# Design review of a minibinder against a rice Pol polyprotein domain

The target was the Retrovirus-related Pol polyprotein from transposon TNT 1-94-like beta-barrel domain-containing protein, from Oryza.

Target sequence: MGSYPAFQVSPEEAAKGKWYIATAATNHMTRDQSLISDLKPVTGRVVGGGNGAGLQVHGSGAVNTEMVAIPDVWYVPGINCNLVSVGQLCQLGLEVSIFRGVCTVTRASDGSVVGKANRSGAVYESEPHQGNFLFLVA

Starting binder sequence: GVRVTFLALNRARAEFPDPNSDDPDKLVWALFERDPKTGKWTPIDRSPNGEPNEEVYRQVLAAFQ

All structures were computer models, and all effects on binding were predicted from them rather than measured.

## The first strand and the N-terminus

The first variant put lysine in place of Arg3, leucine in place of Val4 and isoleucine in place of Ala8, all in the binder's first strand. Arg3 had rested on target Phe99, Val4 had shared a backbone hydrogen bond with target Ile98, and Ala8 had grazed target Cys90. This variant was predicted to bind less strongly, so the starting design remained the reference. Positions 3 and 4 kept their contacts and Ile8 settled against target Cys90, while binder Phe64 gained packing with target Thr23 and binder Ala63 left target Ile98. These mixed changes did not single out a cause.

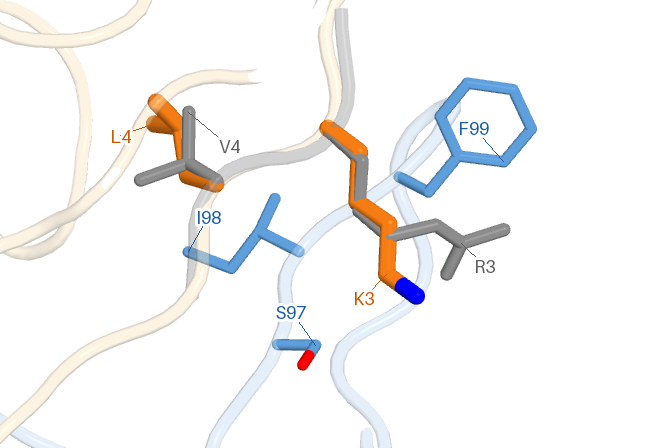
Leucine in place of Val4 and lysine in place of Arg3 near target Ser97, Ile98 and Phe99, with old side chains gray, new ones orange and target residues blue. In every panel, a dashed line is a polar contact in that particular model; the discussion ignores those that don't recur across predictions.

Next came asparagine in place of Gly1, a binder loop residue that had only brushed target Phe99 and Arg100. The prediction was parity with the reference, and the edit was dropped. Asparagine touched the same residues just as lightly, suggesting that this position lay too far out to contribute much.

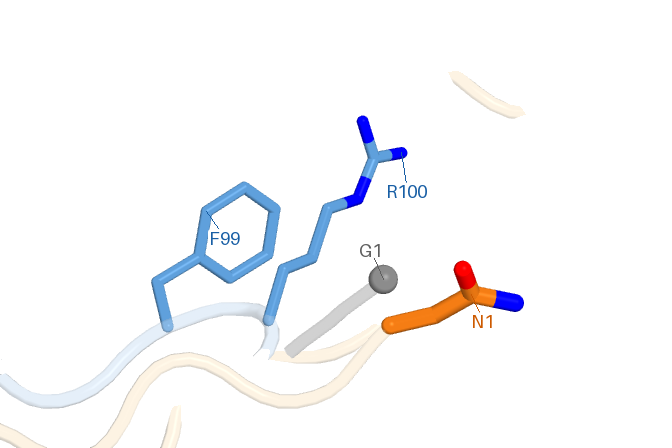
Asparagine in place of Gly1, beside target Phe99 and Arg100.

Another variant combined tyrosine in place of Phe6 with aspartate in place of Asn20. Binder Phe6 had packed against target Thr23, Val86, Val96 and Ile98 and paired its backbone with target Val96; Asn20, in a binder loop, had no lasting contact. The edits left predicted affinity about unchanged and were not kept. Tyr6 retained everything but target Ile98, which binder Ala63 also lost, while binder Leu7 gained packing with target Glu95. Asp20 stayed uninvolved. One aromatic ring apparently stood in for the other.

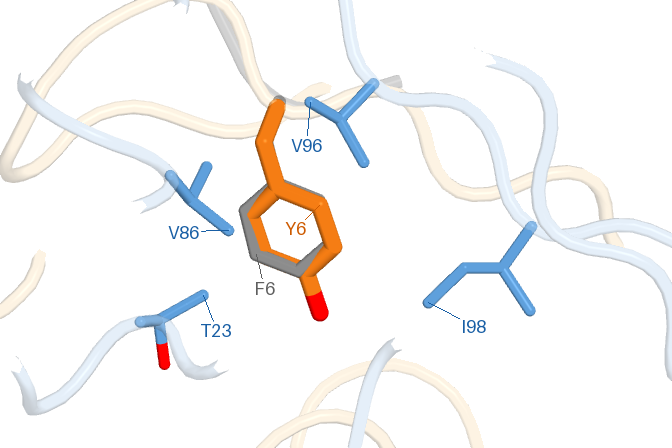
Tyrosine in place of Phe6, among target Thr23, Val86, Val96 and Ile98.

Lysine in place of Arg3, the strand residue lying on target Phe99, was then tried alone. The modelled complex appeared as stable as the reference, which stayed. Lysine's long side chain also covered target Phe99, and binder Gln65 reached target Ala138. The first variant's loss therefore probably involved position 4, position 8 or the combination of edits.

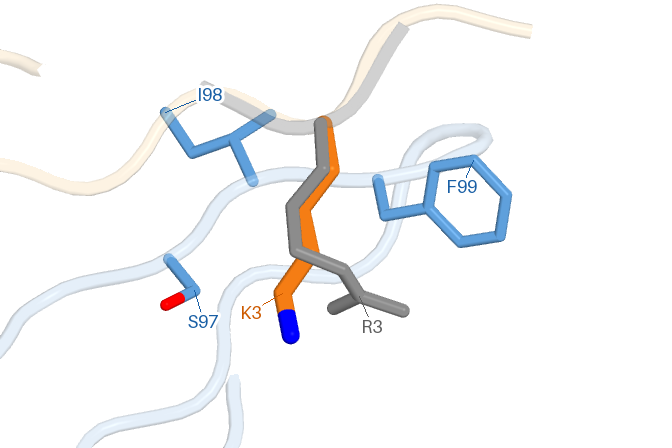
Lysine in place of Arg3, near target Ser97, Ile98 and Phe99.

Tyrosine in place of Phe6 was also tried alone, at the largely nonpolar patch around target Val86. It was predicted to bind about as strongly as the reference and was not adopted. Tyr6 still packed against target Thr23 and Val86 and kept its backbone bond, but lost packing with target Val96 and Ile98. New contacts from binder Leu7 to target Glu95, and from binder Phe64 to target Ile21 and Ala22, may have compensated.

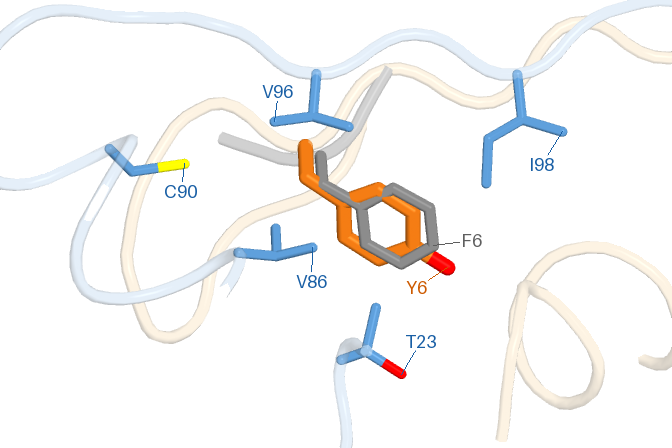
Tyrosine in place of Phe6, with target Thr23, Val86, Cys90, Val96 and Ile98.

The next variant had phenylalanine in place of both Arg3, which lay on target Phe99, and Leu7, which skimmed target Cys90 and Glu95. Predicted affinity came out level, leaving the reference unchanged. Binder Phe3 covered target Ser97 and Phe99, and binder Phe7 leaned on target Glu95, but binder Phe6 lost its packing with target Val96. These strand positions seemed to accept rings without profiting from them.

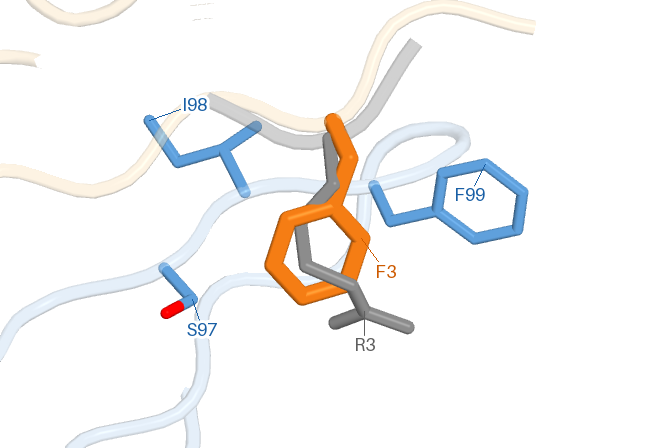
Phenylalanine in place of Arg3, beside target Ser97, Ile98 and Phe99.

## The surface around target Thr23

In the binder's C-terminal tail, leucine went in place of Phe64, which had made only glancing contact with target Thr23. The edit increased predicted affinity, and this variant became the reference. Leu64 hardly touched target Thr23 either, but the backbone of binder Gln65 now hydrogen-bonded to it. The smaller side chain may have let the tail lie closer to the target.

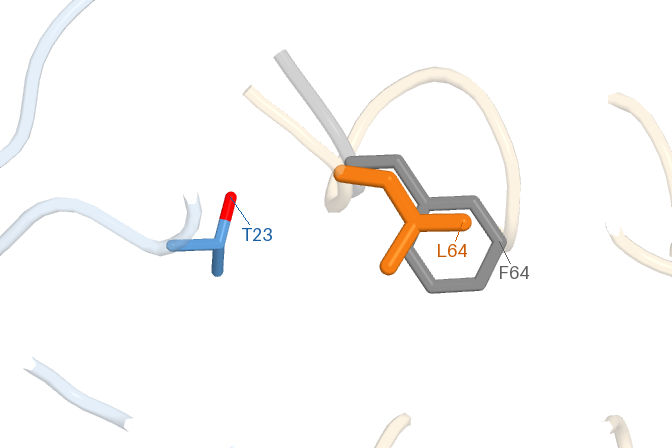
Leucine in place of Phe64, next to target Thr23.

Onto that design went arginine in place of Leu9, isoleucine in place of Val60 and methionine in place of Gln65. In the binder, loop residue Leu9 had grazed target Thr23, helix residue Val60 had no persistent contact, and Gln65 had bonded to target Thr23 through its backbone. The modelled complex appeared more stable, and all three edits were carried forward.

Arg9 hydrogen-bonded to target Gln91 and the backbone of target Thr26, and lay against target Gly87. Met65 kept a backbone bond to target Thr23, Ile60 remained off the interface, and binder Arg3 gained a bond to target Ser97. Arginine's reach and hydrogen-bond donors plausibly suited this polar rim, although no edit was isolated.

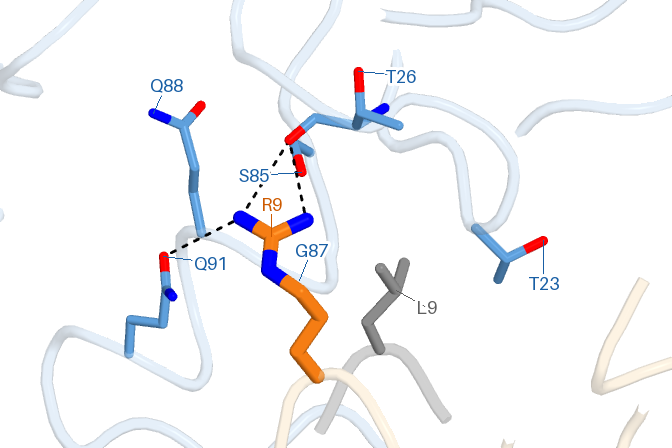
Arginine in place of Leu9, with target residues including Thr23, Thr26, Gly87 and Gln91.

Methionine was then put in place of Phe6, whose ring sat against target Thr23 and Val86 in this reference. The variant was predicted to bind less strongly and was set aside. Met6 kept the backbone pairing and touched target Val86 and Val96, but not Thr23. Binder Thr5 also lost target Ser97, and binder Leu7 lost target Glu95; new contacts from binder Arg9 and Ala63 apparently did not make up for this. A flexible chain probably braced the strand less well than a flat ring.

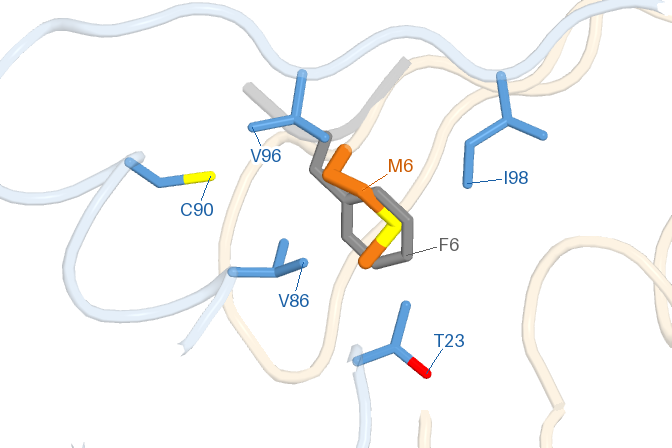
Methionine in place of Phe6, among target Thr23, Val86, Cys90, Val96 and Ile98.

The following variant carried leucine in place of Ala63, a helix residue against target Ile98, and aspartate in place of Leu64, which brushed target Thr23. The result was a predicted affinity gain, and it became the reference. Leu63 held the contact with target Ile98, and Asp64 hydrogen-bonded to target Thr23. Binder Phe6 regained target Ile98, while binder Arg9 traded its earlier partners for packing and a hydrogen bond at target Thr23. More nonpolar bulk beside isoleucine and an acceptor beside threonine could each have helped, but their shares were not separated.

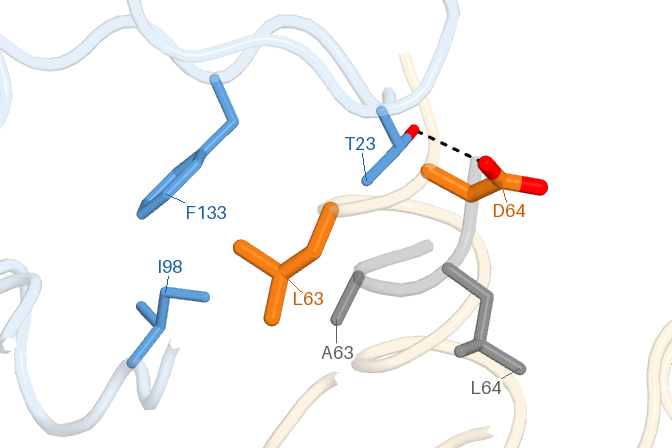
Leucine in place of Ala63 and aspartate in place of Leu64, near target Thr23, Ile98 and Phe133.

## The strand edge, helix end and tail

Methionine in place of Phe6 returned alongside valine in place of Ala62. The binder's ring now touched target Thr23, Val86 and Ile98, whereas Ala62, in the helix, had no stable partner. The pair sharply decreased predicted affinity and was discarded. Met6 packed only against target Val86 and Val96, Val62 scarcely reached target Ile98, and binder Leu63 lost that residue. Removing the ring probably hurt again, and the branched valine may also have disturbed the helix end.

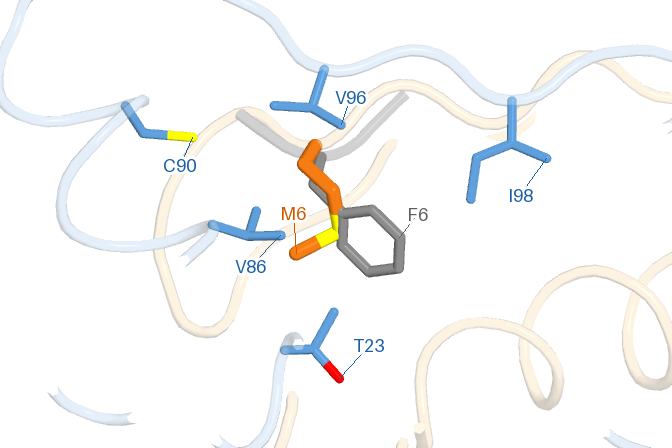
Methionine in place of Phe6, shown with target Thr23, Val86, Cys90, Val96 and Ile98.

Isoleucine in place of Val4 was paired with glutamate in place of Met65. Binder Val4 had bonded to the backbone of target Ile98; binder Met65 had packed against target Phe7 and paired its backbone with target Thr23 and Ala24. The modelled complex appeared far less stable than the reference, which was retained. Ile4 kept its bond, but Glu65 exchanged all the methionine's contacts for packing with target Ala122. Binder Phe6 lost target Ile98, and binder Arg9 lost target Thr23. A charge likely fitted poorly where methionine had met an aromatic ring, though Ile4 may have contributed.

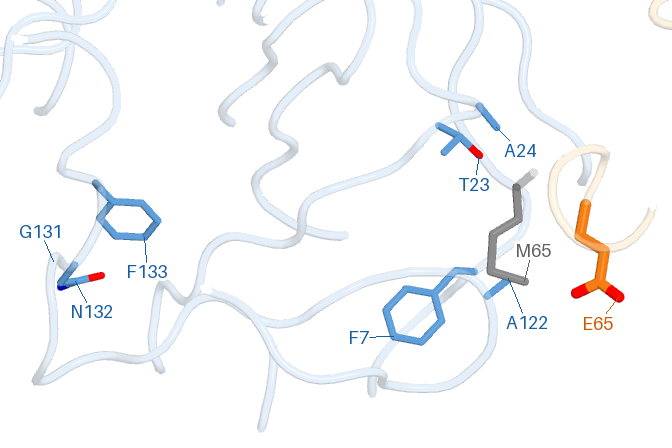
Glutamate in place of Met65, with target residues including Phe7, Thr23, Ala24 and Ala122.

Next were leucine in place of Val2, a loop residue loosely touching target Ile98 and Phe99, and proline in place of Leu7, which rested on target Glu95. This variant was predicted to bind far less strongly and was dropped. The binder shifted on the target: Leu2 stayed peripheral, Pro7 merely grazed target Cys90, binder Thr5 lost its bond to target Ser97, and binder Phe6 left target Val86. Proline, with its restricted backbone and missing amide hydrogen, often distorts strands and was the likelier cause.

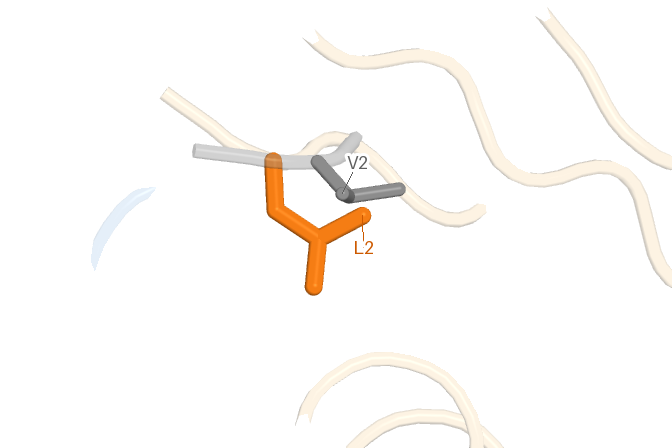
Leucine in place of Val2, with no target residue near enough to draw.

Another variant put isoleucine in place of Thr5 and arginine in place of Met65. Binder Thr5 had packed against target Glu95 and Ser97 and hydrogen-bonded to the latter, while Met65 had engaged target Phe7, Thr23 and Ala24. A large affinity loss was predicted, and the reference stood. Ile5, lacking a hydroxyl, kept only target Glu95. Arg65 made just faint contacts, and binder Arg9 lost target Thr23. Either edit could have been responsible.

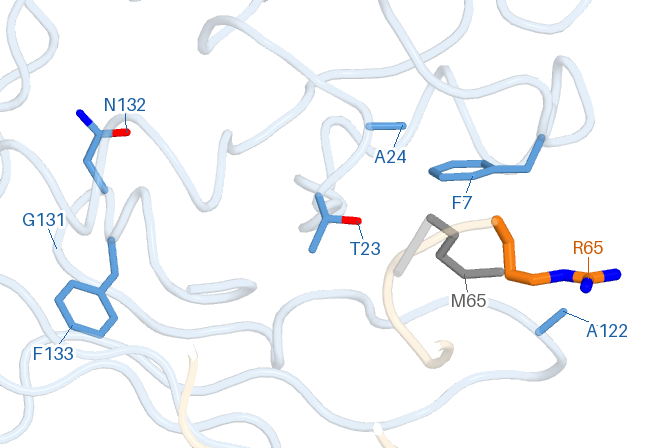
Arginine in place of Met65, near target Phe7, Thr23, Ala24 and Ala122.

Glutamine in place of Arg9, isoleucine in place of Leu63 and serine in place of Met65 were tried together. Arg9 had contacted target Thr23, Leu63 target Ile98, and Met65 target Phe7, Thr23 and Ala24. The edits greatly decreased predicted affinity and were not kept. Gln9 preserved the bond to target Thr23 and Ile63 still met target Ile98, but Ser65 lost the methionine's packing and backbone bonds. This suggested, without proving, that serine was too small and polar to anchor the tail.

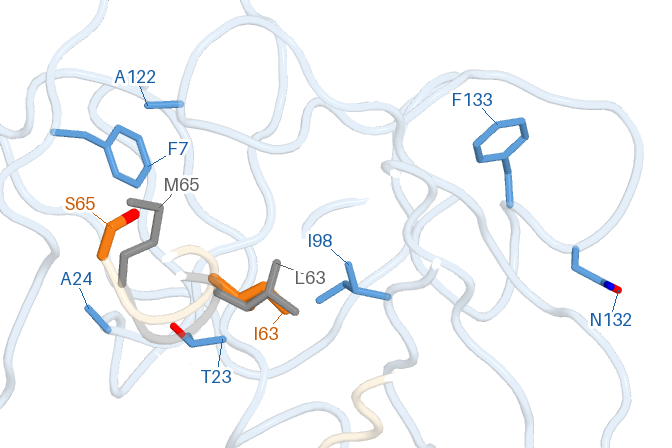
Serine in place of Met65 and isoleucine in place of Leu63, near target Phe7, Thr23, Ala24 and Ile98.

Leucine in place of Phe6 was combined with lysine in place of Arg9. Both old residues had contacted target Thr23, and the ring had also covered target Val86 and Ile98. The modelled complex appeared much less stable than the reference. Leu6 kept its backbone bond but packed only against target Val86, and Lys9 just skimmed target Gly87. Binder Leu63, Asp64 and Met65 lost their respective contacts with target Ile98, Thr23 and Phe7, hinting that the strand, loop and tail supported one another.

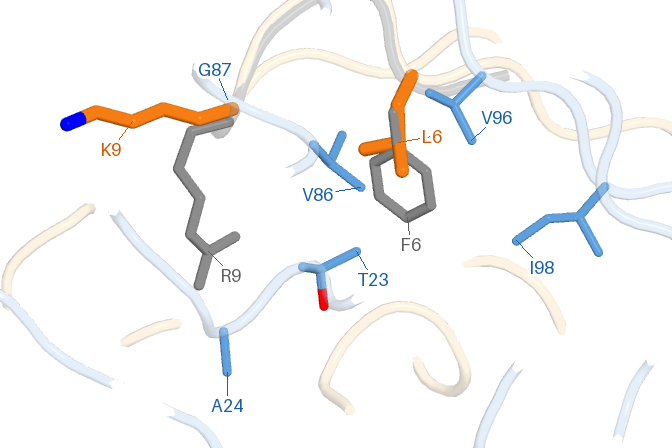
Leucine in place of Phe6 and lysine in place of Arg9, near target Thr23, Val86, Gly87 and Ile98.

## The whole interface

The best design carried arginine in place of Leu9, isoleucine in place of Val60, leucine in place of Ala63, aspartate in place of Phe64 and methionine in place of Gln65. Its interface was modelled with confidence, and it was predicted to bind far more strongly than the starting design.

Final binder sequence: GVRVTFLARNRARAEFPDPNSDDPDKLVWALFERDPKTGKWTPIDRSPNGEPNEEVYRQILALDM

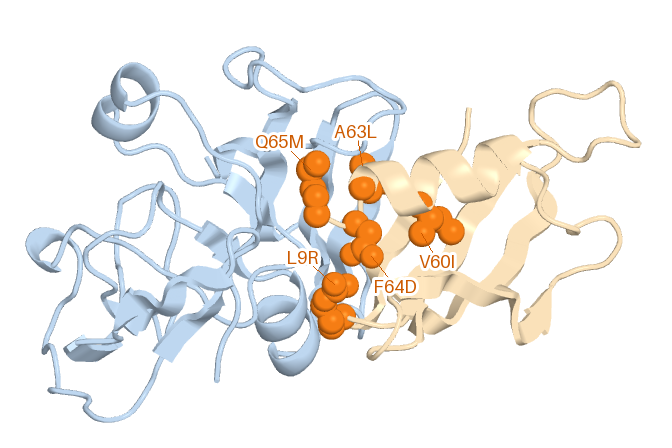
The final complex, with the target pale blue, the binder pale orange and side chains that differ from the start as orange spheres.

The predictions favored a binder strand whose backbone paired with target Ile98 and Val96 through positions 4 and 6. Position 6 did best with an aromatic ring spanning target Thr23 and Val86, and tyrosine matched phenylalanine in the starting design. Binder Thr5 offered a hydroxyl beside target Ser97, while position 3 accepted arginine, lysine or phenylalanine over target Phe99.

Beyond the strand, the favored combination was a long hydrogen-bond donor at binder position 9, leucine at 63 against target Ile98, aspartate at 64 bonding to target Thr23, and methionine at 65 against target Phe7, its backbone paired with target Thr23 and Ala24.

The predictions argued against methionine at position 6. They also disfavored variants with leucine at 6, proline at 7, isoleucine at 5, a larger side chain at 4, or a charged or small polar residue at 65, although each of these was tried only alongside other edits.